The target is antibiotic biosynthesis monooxygenase.

Target sequence: MIKVLIERVIAEGLEVPYEAAARNILQRAIQSPGYLFGESFIDMQRPNYRFVIVTWQNYHSWERWEQSPERRECLDAFAPLLLEEEKITLLEPL

Starting nanobody, numbered sequentially along the chain: QVQLQESGGGLVQAGGSLRLSCAASGSSISGFSPGWYRQAPGKQREFVAISMIGSLLYAGSVKGRFTISRDNAKNTVYLQMNSLEPEDTAVYYCNVTKGITIYWGQGTQVTVSA

Co-folded model of the target and the binder:
């Protein structure tokens, strides 16, 4: 089991369309083999800083989704809403 | 690799117009989604206009006054700014996005005097 920490910085004024697009990409990920769980978070002091923690069965399941045409299509729909490229950190249990 | 350079900023009186240009070099931007953003001193960078496949988004404060457009033959993005107000004073940045990739320009100052 692995966790994927995704960090995104959104432009001011784009919060609502970002939240809709972020829900869409998570809904598509739910259908991918090896998806387990996902949660979305906001930095309490910097509301334009957004976080997603997704749990996958293993690295291979995440890699298959990450490289999928479906994920790329979702990214094209919301990347214009971001100020910088998303940051992805892969985590495993200690 | 894409490099973006904004131009057309400057000092203008309230009610005036400016046209900002964002010239791209290195590669064609025809497959990218262009956008304009602005940042006033001490504030967060906010979106102004974004051209996406199938939609145009404008900030409420500029809707009806500003128009984003592009000329793929010149590899250039534009922002037409009409009926300028002092609150439009900011550094204006263009960007282009495709997939996870974002390229930013260096910005151009727009100052609107009362």
């Amino acid at each position: 089991m692995i966790k994927v920490l995704i960090e995104r910085v959104i432009a001011e004024g784009l919060e609502v369309p970002y939240e809709a697009a972020a829900r869409n990409i998570l809904q598509r990920a739910i259908q991918s083999p090896g998806y387990l769980f996902g949660e979305s978070f906001i930095d309490m002091q910097r509301p334009n800083y957004r976080f997603v923690i997704v749990t996958w069965q293993n690295y291979h399941s995440w890699e298959r989704w990450e490289q999928s045409p479906e994920r790329r299509e979702c990214l094209d729909a919301f990347a214009p809403l971001l100020l910088e490229e998303e940051k992805i950190t892969l985590l495993e249990p200690l | 690799q894409v490099q973006l350079q904004e131009s057309g900023g400057g000092l203008v009186q309230a009610g005036g117009s400016l046209r900002l240009s964002c010239a791209a070099s290195g590669s064609s931007i025809s497959g990218f989604s262009p956008g304009w953003y602005r940042q006033a001193p001490g504030k967060q960078r906010e979106f102004v206009a974004i051209s996406m496949i199938g939609s145009l988004l404008y900030a409420g404060s500029v809707k009806g006054r500003f128009t984003i457009s592009r000329d793929n033959a010149k590899n250039t993005v534009y922002l037409q700014m009409n009926s300028l107000e002092p609150e439009d004073t900011a550094v204006y940045y263009c960007n282009v996005t495709k997939g996870i990739t974002i390229y930013w320009g260096q910005g151009t100052q727009v100052t609107v005097s009362a």

Every structure described here was computed, and every gain, loss or lack of change in affinity is a prediction rather than a measurement.

Trial 1 made the mutation I102→K in the binder's CDR3. The starting design could not be placed reliably on the target, so I102 had no known partners. Predicted affinity was essentially unchanged, and the starting design remained the current lead. K102 hydrogen-bonded to the backbone of target A79 and L82 and packed against L82, L83 and E84. Lysine's long chain and charged tip suit such a mix of contacts, but they do not explain the neutral result.

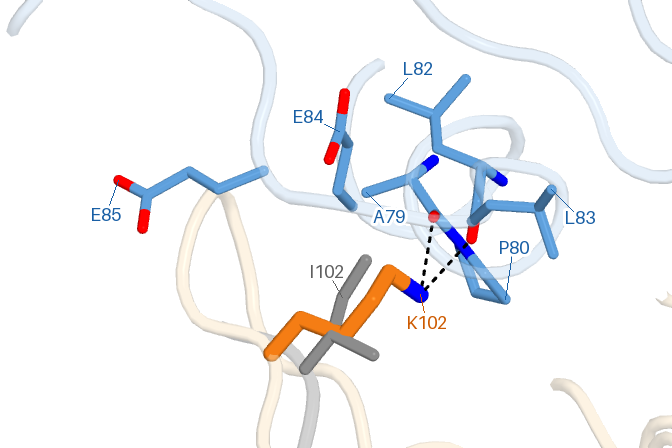
I102→K near target A79, L82, L83 and E84, with the old side chain gray, the new one orange and the target's residues blue. These views use one predicted model apiece and draw its polar contacts as dashes; the description keeps to bonds found in a majority of the models.

Trial 2 tested I100→F/I102→G, two CDR3 positions without established contacts. Predicted affinity decreased. The variant had no dependable binding mode either, so the effect of adding an aromatic ring could not be separated from that of removing a side chain.

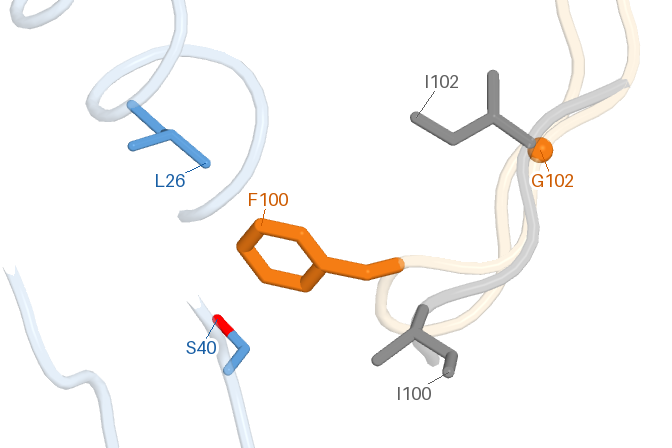
I100→F/I102→G near target L26 and S40, with the old binder laid onto the new pose.

Trial 3 changed the same unplaced I102 alone, with I102→H. The result was a decrease in predicted affinity, and the docking stayed uncertain. Histidine's rigid ring may fit here less easily than the aliphatic chains of isoleucine or lysine, though no contacts were available to confirm this.

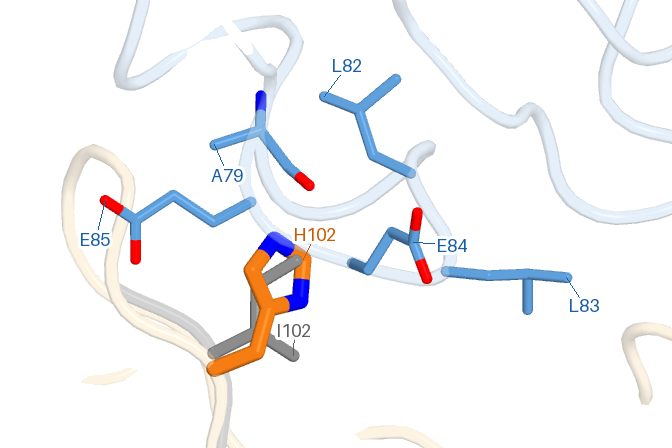
I102→H near target A79, L82, L83, E84 and E85.

Trial 4 moved to CDR2 with M52→R, replacing a methionine whose partners were likewise unknown. Predicted affinity fell. Arginine introduced a positive charge in place of a nonpolar side chain, but without a trustworthy model of the complex the cause remained open.

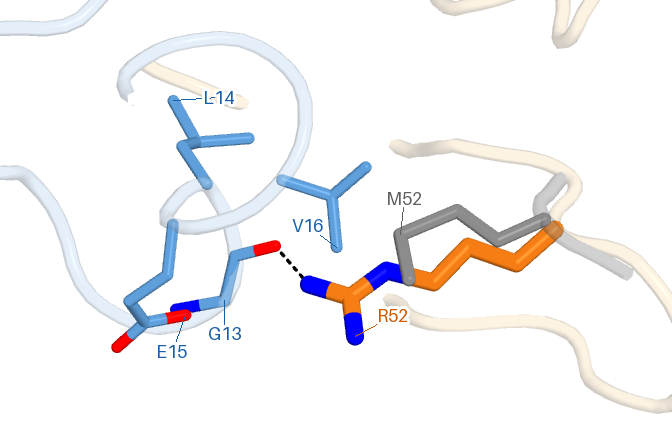
M52→R near target G13, L14, E15 and V16, with the old binder laid onto the new pose.

Trial 5 combined T97→I/I100→H in CDR3, where neither original residue had a defined contact. This pair lowered predicted affinity, and the starting design was kept. The variant found no settled position on the target, leaving no structural basis for blaming either mutation.

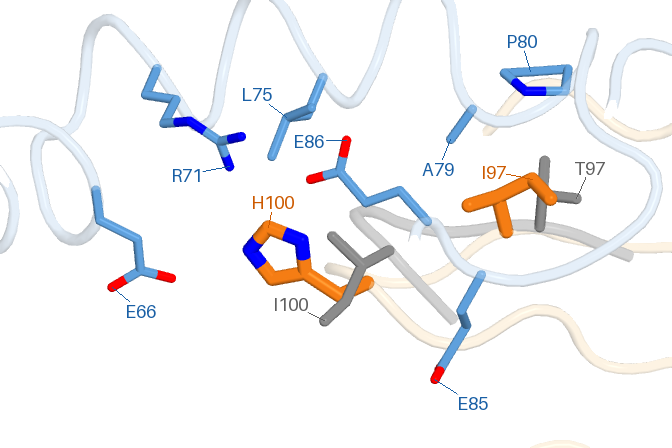
T97→I/I100→H near target R71, L75, A79, P80 and E85.

Trial 6 tried I100→P on its own, again with no known contacts for the isoleucine. Predicted affinity increased, and the variant became the current lead. The complex now had a well-defined pose, with P100 packed against L75 in a target helix. Proline offers a compact nonpolar surface and restricts the backbone, so it may have held CDR3 in a shape suited to this site.

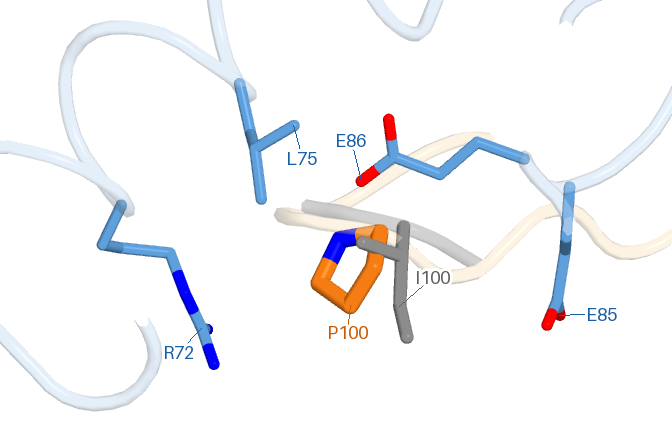
I100→P near target R72, L75, E85 and E86.

Trial 7 introduced P100→W, exchanging the proline that lay against target L75 for the largest aromatic side chain. Predicted affinity dropped, and the pose became uncertain again. Extra hydrophobic surface apparently could not substitute for proline's compact shape or its hold on the backbone.

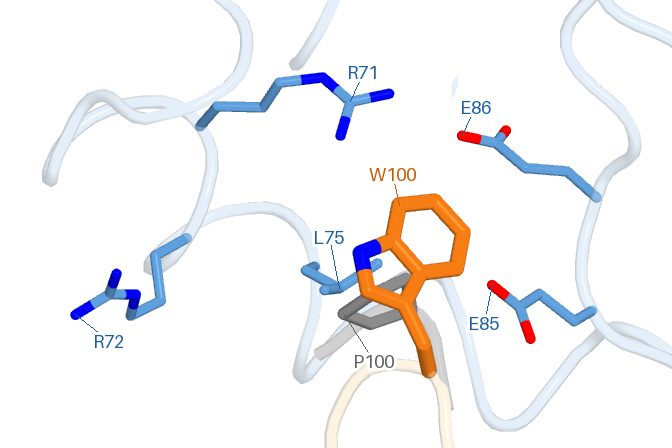
P100→W near target R71, R72, L75, E85 and E86.

Trial 8 paired L57→V/G99→H. In the current lead, L57 in CDR2 only grazed target L14 and L81, while G99 in CDR3 made a backbone hydrogen bond to target D76. Predicted affinity decreased, and the variant could not be docked with confidence. Histidine might have crowded the close approach to D76, but the shorter side chain at position 57 could also have contributed.

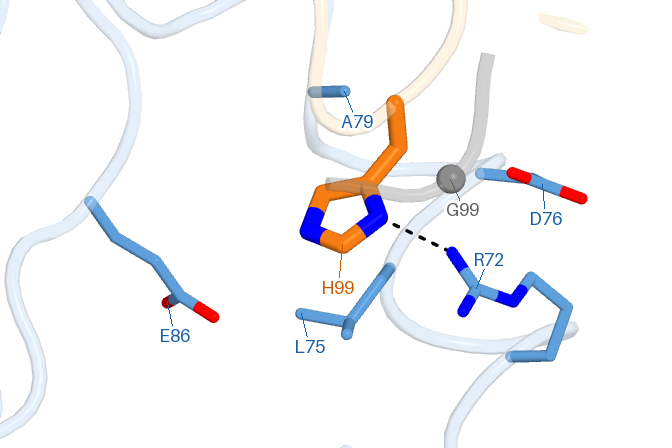
G99→H near target R72, L75, D76 and A79.

Trial 9 revisited those positions with L57→R/G99→A, again altering the light touch on target L14 and L81 and the residue bonded to D76. Predicted affinity decreased sharply, with no reliable pose. A charged arginine would be a poor match for two leucines, and even alanine can disturb a turn that depends on glycine. Either explanation was plausible, and the trial did not distinguish them.

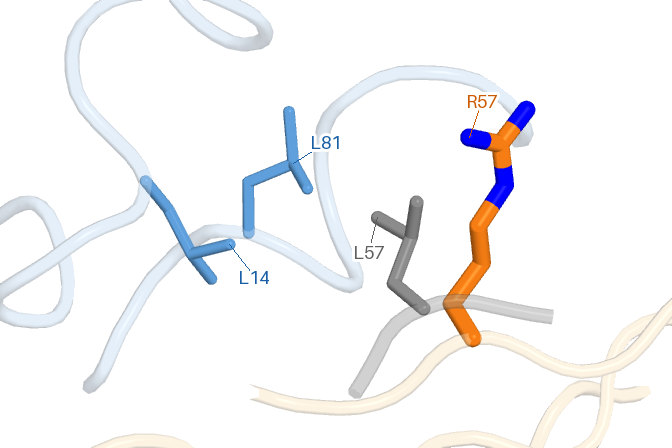
L57→R near target L14 and L81, with the variant laid onto the earlier design's pose.

Trial 10 made K98→N/P100→R in CDR3. K98 had brushed target D76, and P100 had packed on L75. Predicted affinity went down, so the I100→P design stayed in the lead. The binding mode was no longer clear. Losing proline fitted the pattern of trial 7, although removing a positive charge near D76 may have mattered too.

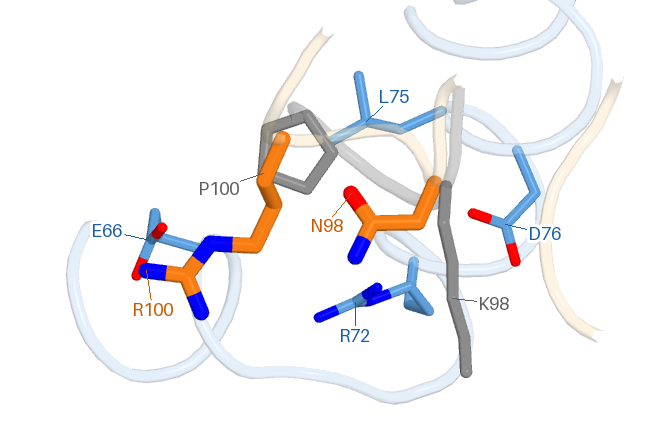
K98→N/P100→R near target E66, R72, L75 and D76.

Trial 11 tested S33→T/T101→R. S33 in CDR1 rested against target P80, and T101 in CDR3 made only marginal contact with target E85. There was a large increase in predicted affinity, and both mutations were carried into the new current lead. T33 kept the contact with P80, R101 formed a salt bridge with E85, and binder M52 began to pack on target A77. Arginine's reach and charge make the salt bridge an attractive explanation, but threonine's added methyl group may also have helped, and neither mutation was tested alone.

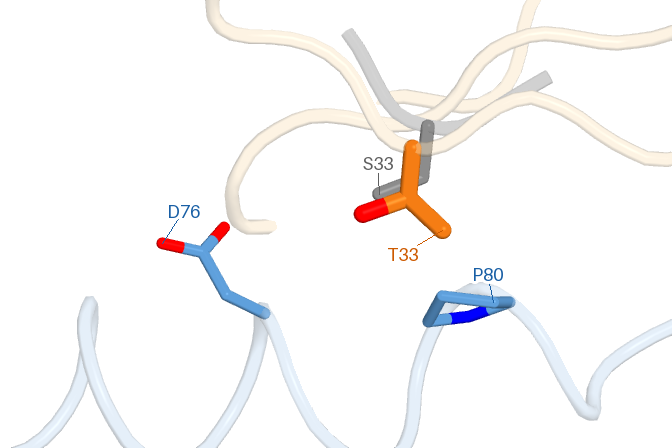
S33→T near target D76 and P80.

Trial 12 applied M52→F/P100→T to that lead, in which M52 packed on target A77 and P100 on L75. Predicted affinity declined. F52 lay against target P80 instead, T100 only skimmed L75 and E85, and binder I102 lost its backbone hydrogen bond to E85. These changes suggested a less snugly seated CDR3, though the phenylalanine's share in the result was unknown.

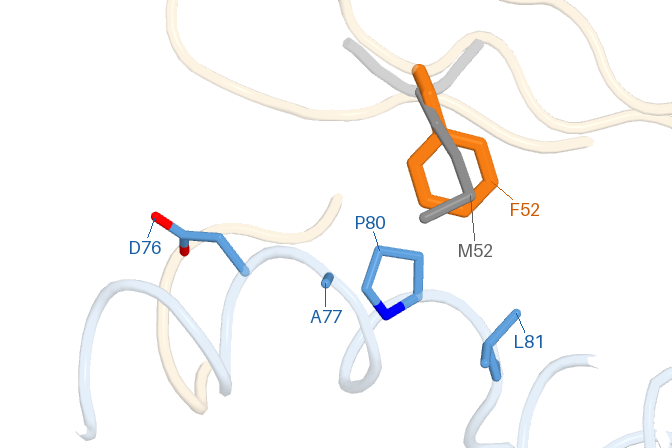
M52→F near target D76, A77, P80 and L81.

Trial 13 made the single mutation P100→E at the contact with target L75. Predicted affinity fell steeply. E100 made only glancing contact with L75 and E85. The mutation gave up both the packing and the backbone restraint, and it put a negative charge near an acidic target residue, which together probably explained the size of the loss.

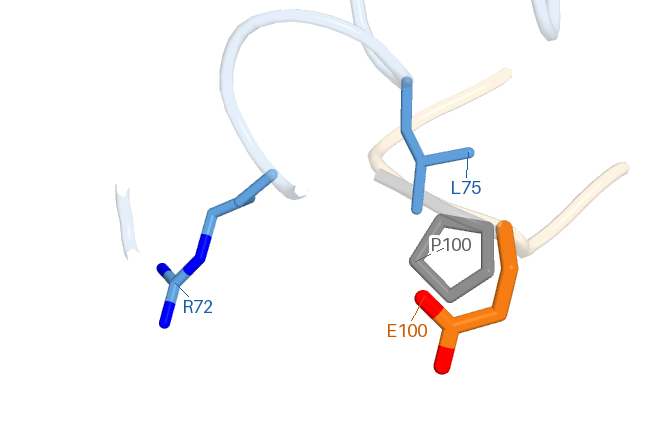
P100→E near target R72 and L75.

Trial 14 introduced T33→I/R101→F, replacing the threonine on target P80 and the arginine paired with E85. A decrease in predicted affinity followed. I33 still packed on P80, whereas F101 scarcely reached E85 and could form no salt bridge. This supported a role for the charge pair, without excluding a cost from the larger residue at position 33.

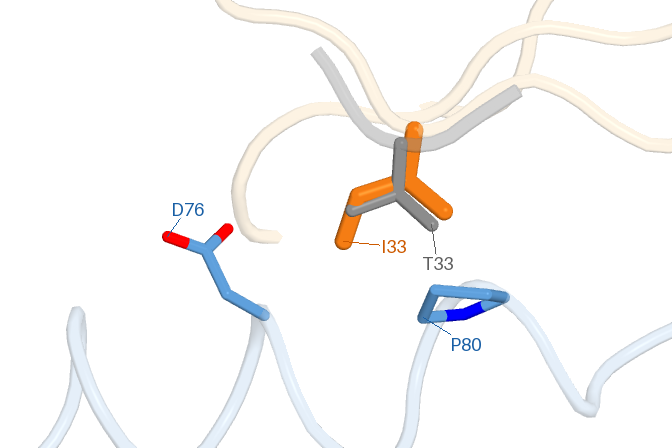
T33→I near target D76 and P80.

Trial 15 tested G99→D/P100→L, at the backbone hydrogen bond to target D76 and the packing against L75. Predicted affinity decreased, and the trial 11 design remained the current lead. L100 still packed on L75, but D99 placed its negative charge close to D76. Binder Y37 and T97 gained packing on target L83 and A79, respectively, and binder R45 gained a backbone hydrogen bond with target E12. Meanwhile, M52 lost its contact with A77 and I102 its hydrogen bond to E85. Charge repulsion and an altered loop shape may have outweighed the new contacts.

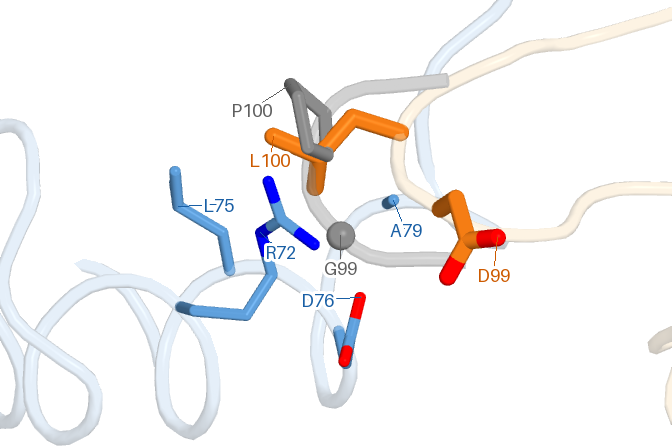
G99→D/P100→L near target R72, L75, D76 and A79.

Trial 16 combined L57→W/T97→S. In the current lead, L57 had no persistent contact with the target, and T97 packed on target P80. Predicted affinity increased, and this variant took the lead. W57 packed against target P17 and L81, while S97 lay against A79. Binder I102 also gained packing on A79, and the backbone of binder R45 hydrogen-bonded to that of target E12. Tryptophan probably reached a nonpolar patch that leucine could not cover, and the smaller serine may have let CDR3 settle differently. Their separate contributions were not resolved.

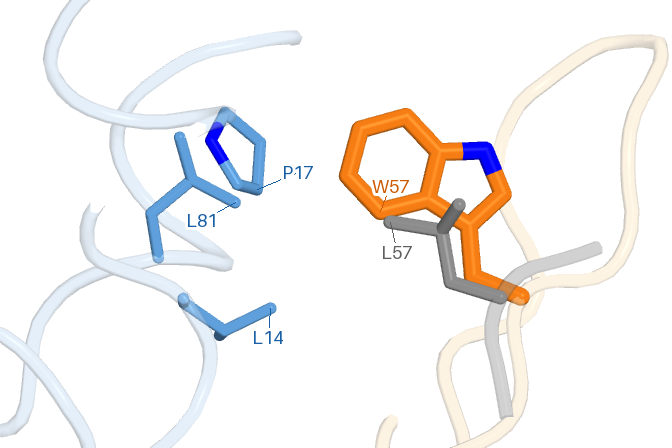
L57→W near target L14, P17 and L81.

The best design overall came from trial 16 and carried S33→T/L57→W/T97→S/I100→P/T101→R. Its predicted affinity was far higher than that of the starting nanobody, and its interface was modelled with confidence.

Final sequence: QVQLQESGGGLVQAGGSLRLSCAASGSSISGFTPGWYRQAPGKQREFVAISMIGSLWYAGSVKGRFTISRDNAKNTVYLQMNSLEPEDTAVYYCNVSKGPRIYWGQGTQVTVSA

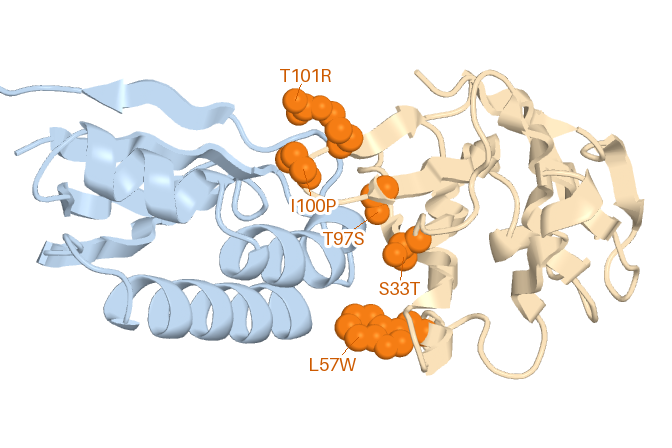
The whole final complex, with the target pale blue, the binder pale orange and the side chains that differ from the start shown as orange spheres.

Against this target, the predictions favored nonpolar packing along the stretch from L75 to L83, with polar partners for the acidic D76 and E85. In CDR3, that meant proline at position 100 against target L75, the only mutation shown on its own to raise predicted affinity. Beside it, the favored residues were glycine at 99, whose backbone bonded to D76, and a long, positively charged arginine at 101 for E85. A small serine at 97 fitted against A79. The aliphatic I102 packed on target A79, L82, E84 and E85 and made a backbone hydrogen bond to E85.

Outside CDR3, binder T33, I50 and M52 covered target P80 with small or aliphatic side chains, while a large aromatic at 57 reached target P17 and L81. The framework, never mutated here, also carried much of the modelled interface. Binder R45 and F47 made backbone hydrogen bonds with target E12, binder E46 packed on that residue, and F47 and I50 lay against target L14. Binder Y37 packed on target A11 and hydrogen-bonded to the backbone of P80, while binder R45 and W104 packed on target L83, with W104 also bonding to its backbone.

The predictions argued against replacing binder P100, especially with glutamate, and against histidine at 102 or arginine at 52 in the starting design. With less certainty, because the mutations came in pairs, they also disfavored adding a side chain at 99, particularly an acidic one near target D76, putting valine or arginine at 57, and giving up the positive charge at 101.